Q: What surface does this minibinder cover on its target, a putative small GTP-binding protein from Parabasalia?

Target sequence: MQVEDPGHLRIVLVGDSSVGKTSLLNQLVLHNFNKTEPSTVGANYQLYSYEENDRKIEMQIWDTAGQERFRSLGPIYFRKAAGVVAVFDLTSKNSFVNLQSWIDSFTDVAGTETIIAVAANKCDLPNQEITFSVAEQWAKAHGYIIHPTSALSGEGVQELFKHVASELANSKWAKKQNQIQSRELDNSEVGRPSGCSC

Starting binder: PPPPATPEQAAEFRRRSRETRERLRAIGFTPEVARAAERIPELAEAFRLIRLAYRYAEEYPDEAARYLALVELGLRDILRDYRARQ

Co-folded model of the target and the binder:
Amino acid sequence: MQVEDPGHLRIVLVGDSSVGKTSLLNQLVLHNFNKTEPSTVGANYQLYSYEENDRKIEMQIWDTAGQERFRSLGPIYFRKAAGVVAVFDLTSKNSFVNLQSWIDSFTDVAGTETIIAVAANKCDLPNQEITFSVAEQWAKAHGYIIHPTSALSGEGVQELFKHVASELANSKWAKKQNQIQSRELDNSEVGRPSGCSC
Amino acid sequence: PPPPATPEQAAEFRRRSRETRERLRAIGFTPEVARAAERIPELAEAFRLIRLAYRYAEEYPDEAARYLALVELGLRDILRDYRARQ
């Protein structure tokens, strides 16, 4: 069956293969954050609903972890994304050095009006090769959202995604979400003759 | 260079090729769009990339399953934009 597009705003996880992208998304699910989504079983994304001050944001969060060989495919699936969560590992300075390249690959395709967030993952582990303070100063200089996270303990995961959703709710993306959903309804209402035998 | 395919491997390749074409057709890759892609660089690149994704799926089926849906969704978006410009 084809992938159904529920009209949710697309968020894509990026970052080096070993930084814990998949585990981060799994931790979000384990806290029963998106229990209402029936189609996420076996899918490469999770649904997330957020409401603040009667503004509802619905996101589909796509995992690209462990798929570095597919990196060249970004031009296909970054185009319509509302934001990116770039994940690095505080115990791996190299994963931090690579972050700007991941973000640039995204913004080159999706544009600069998207929400850009950074997960400083594995904040619970010792032997950090880069401090959160250094990463935070870098993120602030670029205007990026940043949170320390642990995919093992769940620390910071909810805060990160709530922050992303709040930014979307207070941006032009909230209006774009309504337009996307209206266009999907209009397309489904375009009549097609039943019983076409081609 | 890889060794020549066995008859069983060749049959499996043809079956997967048919499945790939069916998937592409279902998301809007009709023969008409395929011909247009030869003359429209944006479409040509998109179809080159999705064929690459399907080739990776043959080689790394478990890993590719997590990304194929997103790639196919992206192609649908590109085709929708193309049709809007007609």

A: It covers a hydrophobic patch formed by target W62, F70, L73, I76 and Y77, bordered by the basic R10, R69, R79 and K80. Binder helices 3 and 4 supply most of the contacts. All structures and effects on binding here are computed from a model's assessment of the interface, not measured.

Q: What do I50E, E63I and Y67Q do to the starting binder?

A: Predicted binding is reduced. Binder I63 gains packing against target F70, but Q67 gives up the tyrosine's contact with that ring, and E50 loses a faint touch on target I76. Polar groups may suit this patch poorly, though the effects cannot be separated.

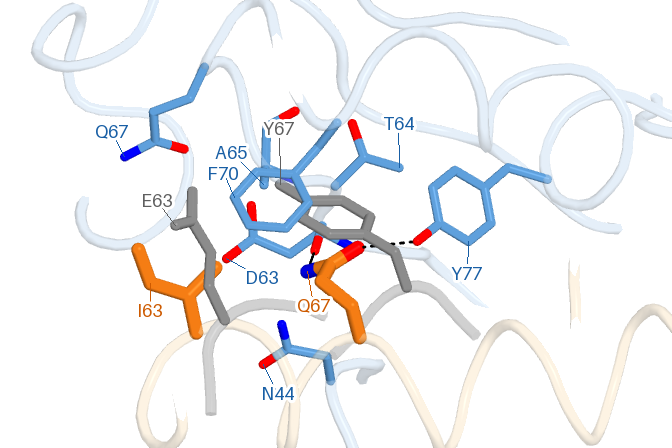
Y67Q and E63I near target F70 and Y77, with old side chains gray, new ones orange and target residues blue. Dashes in these pictures mark polar contacts in a single prediction; a bond that most other predictions lack is treated as absent in the text.

Q: What about S17A, F47A and Y56E?

A: This candidate ranks worse. Binder positions 17 and 47 make no lasting target contact. E56 adds a salt bridge to target R69, but binder A53, A69 and V71 each lose a hydrophobic contact, which may outweigh it.

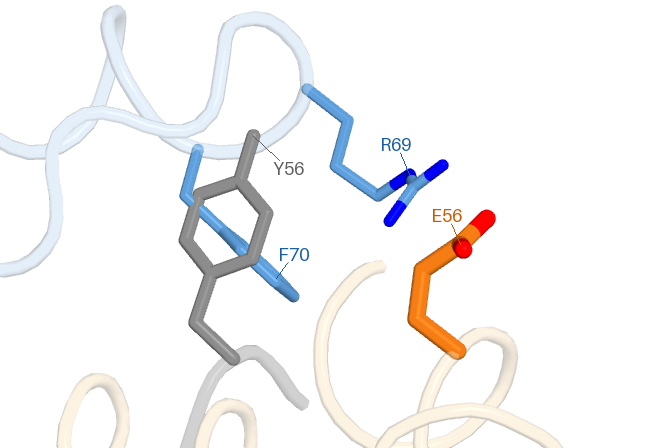
Y56E beside target R69 and F70, with the old binder laid onto the new pose.

Q: And A64V, in helix 4?

A: It is predicted to be strongly deleterious. Binder A64 has no stable target contact, yet with valine the complex cannot be placed reliably. The contacts do not explain this.

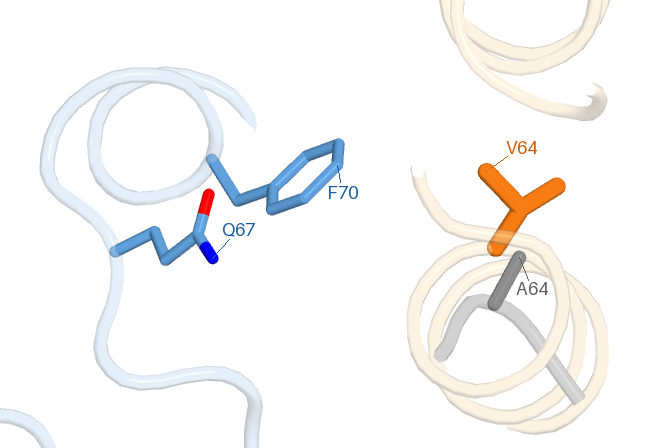
A64V near target Q67 and F70.

Q: How does V71M fare?

A: It is predicted to be neutral. The longer side chain in helix 4 keeps target I76 and Y77 and also reaches target L73. There seems to be room for it but no benefit, so the start remains the working design.

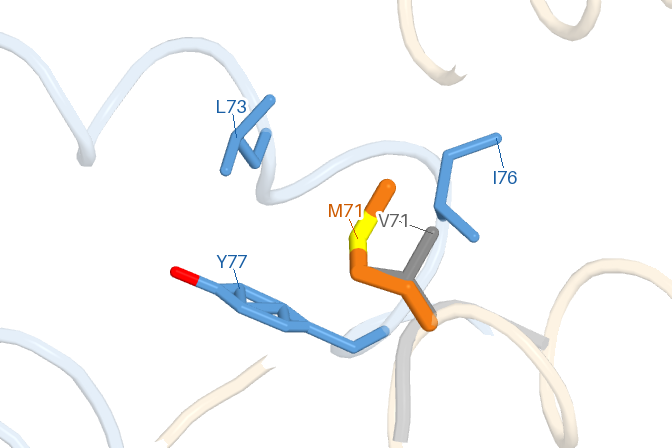
V71M with target L73, I76 and Y77.

Q: What follows from E63Y, R66Q and Y67L?

A: Predicted binding is greatly reduced. Originally, binder Y67 rests on target F70, while E63 and R66 graze the surface. The candidate has no dependable docking arrangement, so no particular contact can be blamed.

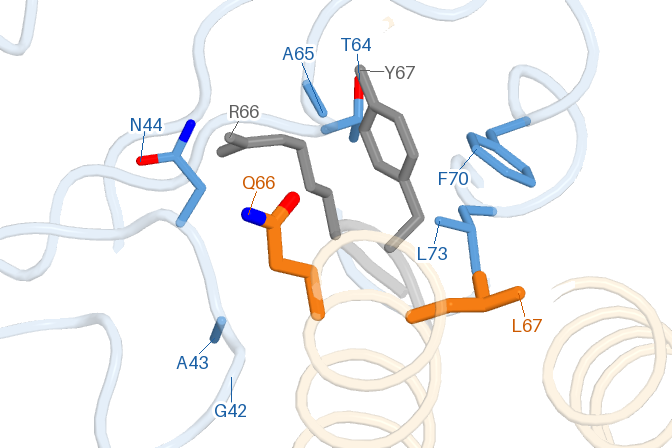
Y67L and R66Q near target N44, F70 and L73.

Q: And Y56I alone?

A: It ranks far worse. Binder Y56, in helix 3, lies against target R69 and F70, and with isoleucine the binding mode becomes uncertain. A shorter, branched side chain probably cannot replace the ring's broad face.

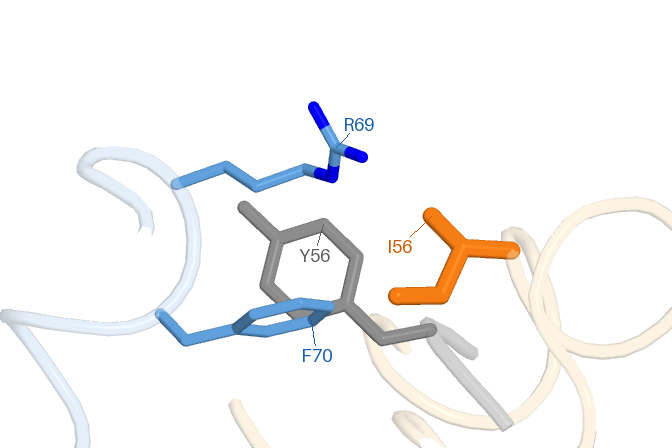
Y56I beside target R69 and F70.

Q: What about R16Q, A65P and R80E?

A: Predicted binding is greatly improved, and this becomes the working design. The binder shifts: position 65 loses its backbone hydrogen bond to target N44, but R66 now bonds to that residue, Y67 bonds to target R69, and L70 reaches target L73. Binder E80 brushes target K80, while Q16 stays off the interface. Proline may stiffen the early part of helix 4, and glutamate may suit the basic rim, but neither is isolated.

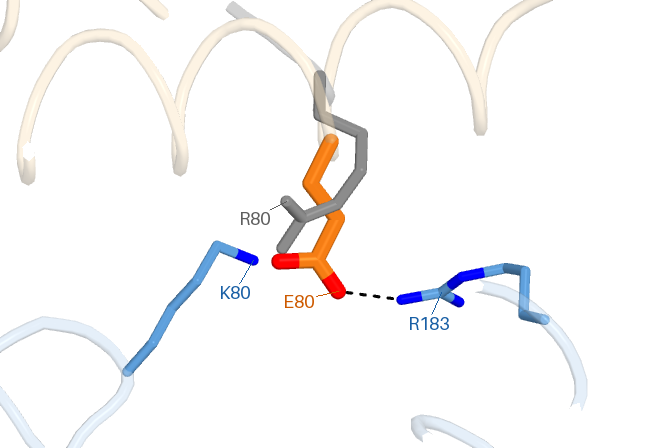
R80E near target K80 and R183.

Q: What does A46Q do on that background?

A: It is predicted to be beneficial and is carried forward. Alanine at this helix 3 site has no steady partner, whereas glutamine lightly reaches target P75, I76 and R79. A longer polar side chain plausibly fits where the patch meets its charged border.

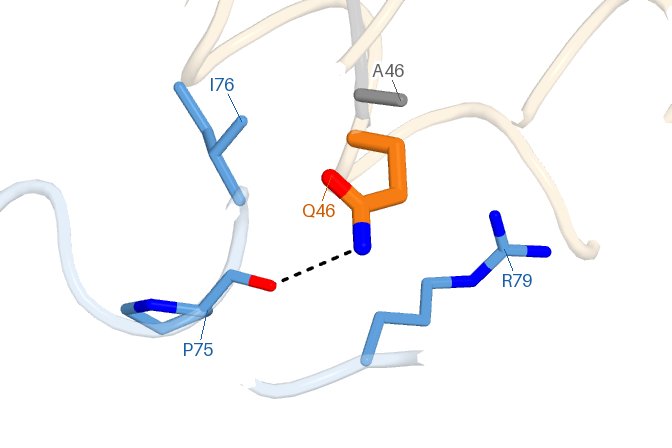
A46Q with target P75, I76 and R79.

Q: How do I50L, A53Y and E80D compare?

A: They make a much poorer predicted binder. Binder L50 and Y53 press on target I76, and Y53 hydrogen-bonds to target S72, but the pose moves. The shorter D80 also lacks the salt bridge that E80 makes with target K80 in the working design. Crowding or lost reach could be responsible.

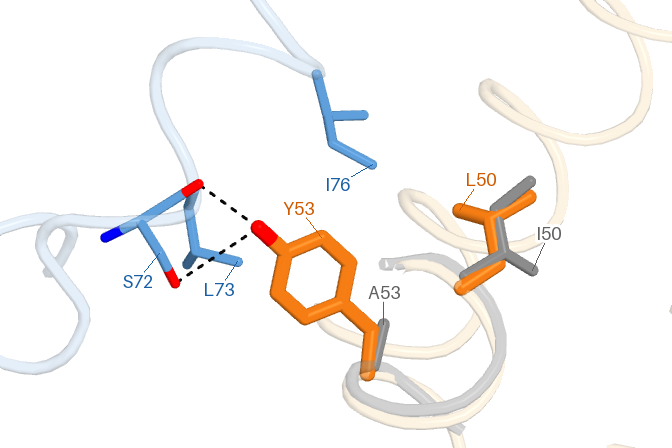
A53Y and I50L near target S72, L73 and I76, with the old binder laid onto the new pose.

Q: And Y54F, P65A and Y67L?

A: Together they are predicted to be very damaging. Binder L67 keeps target F70 but loses target L73 and the hydrogen bond to target R69. Neither F54 nor A65 in the binder holds a contact, and R66 loses its bonds to target N44 as the pose shifts. This candidate alone cannot identify the cause.

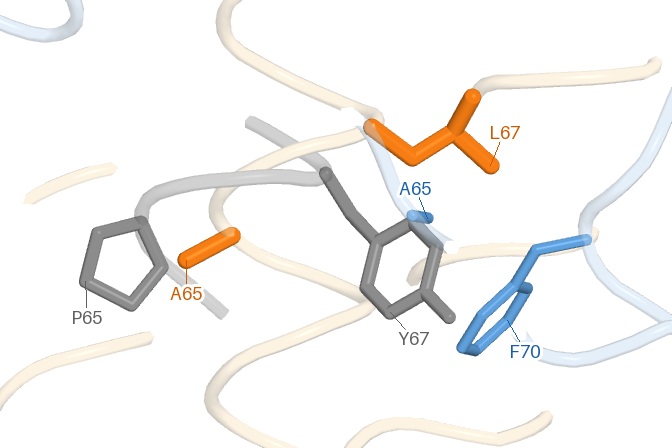
Y67L and P65A near target A65 and F70, with the old binder laid onto the new pose.

Q: What happens with G74D?

A: It ranks worse. Glycine in helix 4 only skims target I76, while aspartate sits against it, and binder L73 loses target Y77. Placing a charge against a hydrophobic side chain is probably costly.

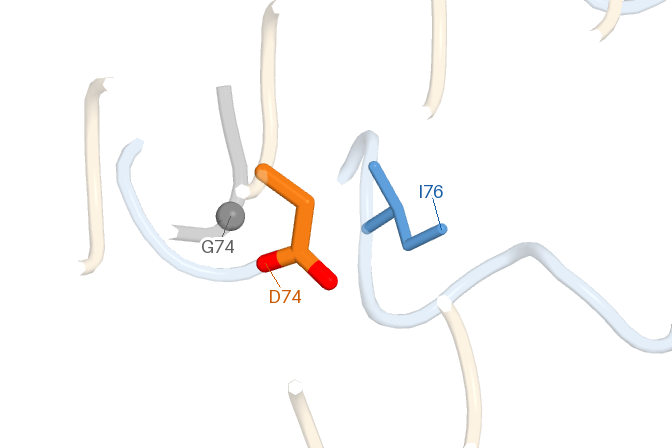
G74D beside target I76.

Q: And A53I?

A: Predicted binding is sharply reduced. Isoleucine keeps target L73 and adds target I76, but the binder moves, and its L52, Y56 and R66 each lose an interaction. Together with the tyrosine candidate, this suggests that helix 3 needs a small residue here to sit close.

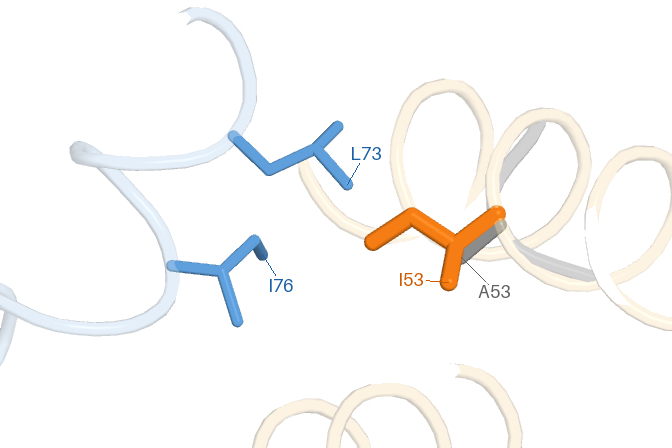
A53I with target L73 and I76, the old binder laid onto the new pose.

Q: What about L43I, L49M and I50Y, all in helix 3?

A: This is a poorer predicted binder. M49 adds target L73 to leucine's contacts with target P75 and I76, Y50 gains nothing, and I43 loses a slight touch on target R79. The pose shifts and binder D77 loses its salt bridge to target R10, a possible cause.

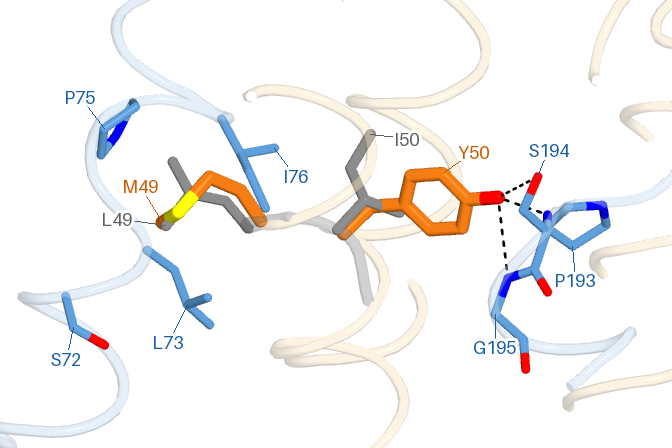
L49M and I50Y near target L73, P75 and I76, with the old binder laid onto the new pose.

Q: How do Y56D, Y60L and L70P fare?

A: They rank far worse, with no trustworthy placement. Both binder tyrosines lean on target R69 beforehand, and binder L70 spans the hydrophobic patch. Losing the rings could matter, as could proline distorting the middle of helix 4.

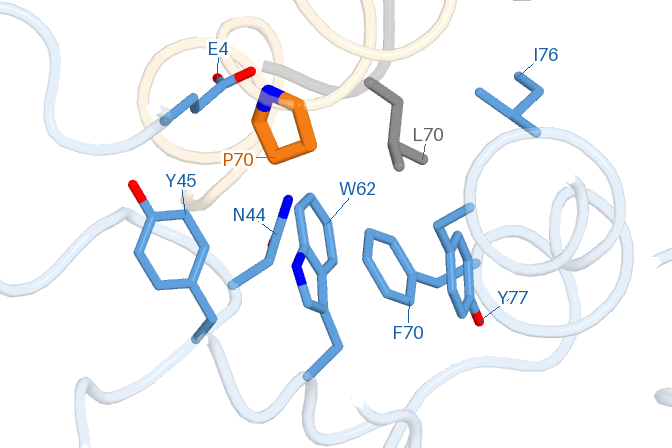
L70P near target W62, F70, I76 and Y77, with the variant laid onto the earlier pose.

Q: And D77P?

A: It is predicted to be deleterious. Proline still touches target K80 but cannot keep aspartate's salt bridge to target R10, and binder L70 loses target W62. Both the missing charge and helix strain may contribute.

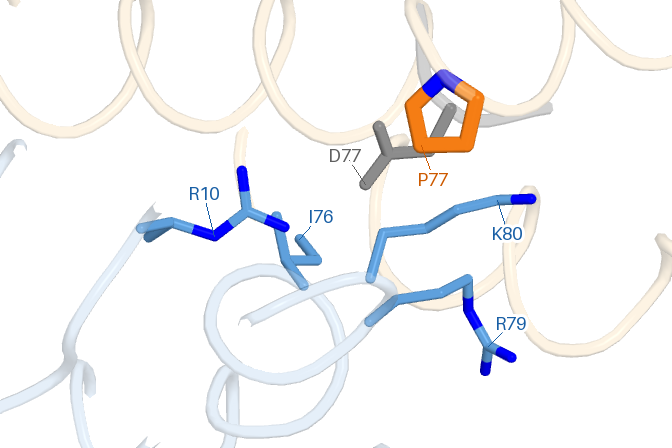
D77P near target R10 and K80.

Q: What does Y67L do by itself?

A: It is predicted to be advantageous and joins the working design. Leucine keeps target F70 while giving up target L73 and the hydrogen bond to target R69. The pose shifts so that binder Y56, Y60 and E63 also gather around F70, which may more than compensate. The earlier setbacks involving Y67L therefore seem to reflect the accompanying replacements or the background.

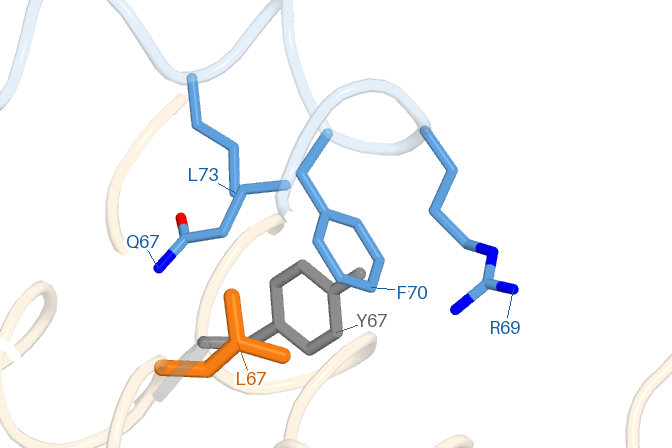
Y67L with target R69, F70 and L73.

Q: What about Q16R, P65A and L73M?

A: Predicted binding is greatly reduced, and no reliable complex emerges. Beforehand, binder L73 lies on target R10 and W62, P65 grazes target G42, and Q16 has no partner. P65A appears in two much poorer candidates, hinting that the proline matters without proving it.

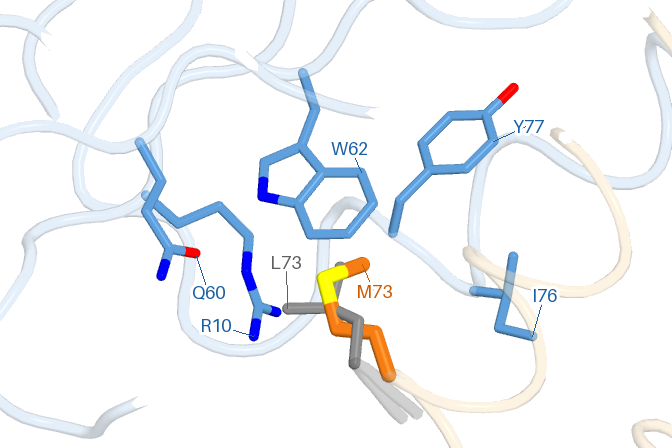
L73M near target R10, W62 and Y77.

Q: And L70W?

A: It ranks worse. Tryptophan keeps target L73 and Y77 and reaches target W62 and Q67, but loses target I76. Leucine's shape seems to fit this central site better than a large ring.

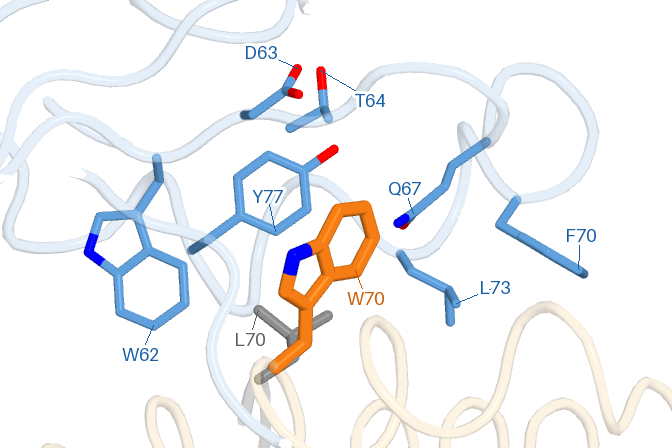
L70W among target W62, Q67, L73 and Y77.

Q: Which design ranks best overall?

A: The one carrying R16Q, A46Q, A65P, Y67L and R80E, a far better predicted binder than the start, with a confidently modelled interface.

Final binder: PPPPATPEQAAEFRRQSRETRERLRAIGFTPEVARAAERIPELAEQFRLIRLAYRYAEEYPDEAPRLLALVELGLRDILEDYRARQ

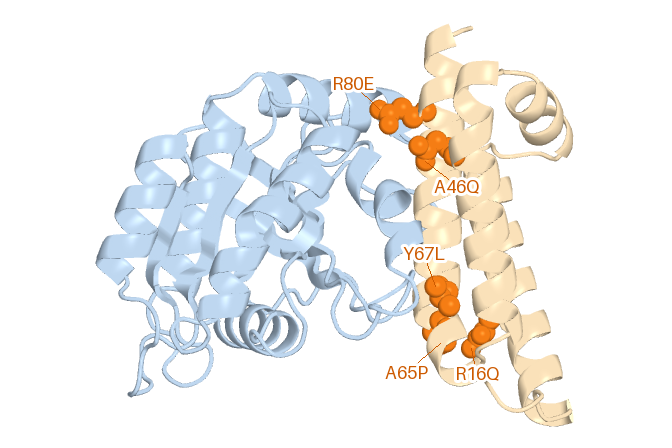
The final complex, with the target pale blue, the binder pale orange and side chains that differ from the start as orange spheres.

Q: What does this target want from a binder?

A: The predictions favor a closely fitted hydrophobic center. Binder L49, L52, A53 and L70 cover target L73, P75, I76 and Y77, binder A69 and L73 cover target W62, and binder Y56, Y60 and L67 surround target F70. At the rim, they favor acidic binder residues at 77, 80 and 81 facing target R10, R79 and K80, with glutamine at 46. Proline at binder position 65 may help, although it is never tested alone.

They disfavor extra bulk at binder positions 53, 64 and 70, loss of the ring at 56, aspartate at 74, and proline further along helix 4. Added contacts at one site often come with losses elsewhere, so the fit of the whole interface is the better guide.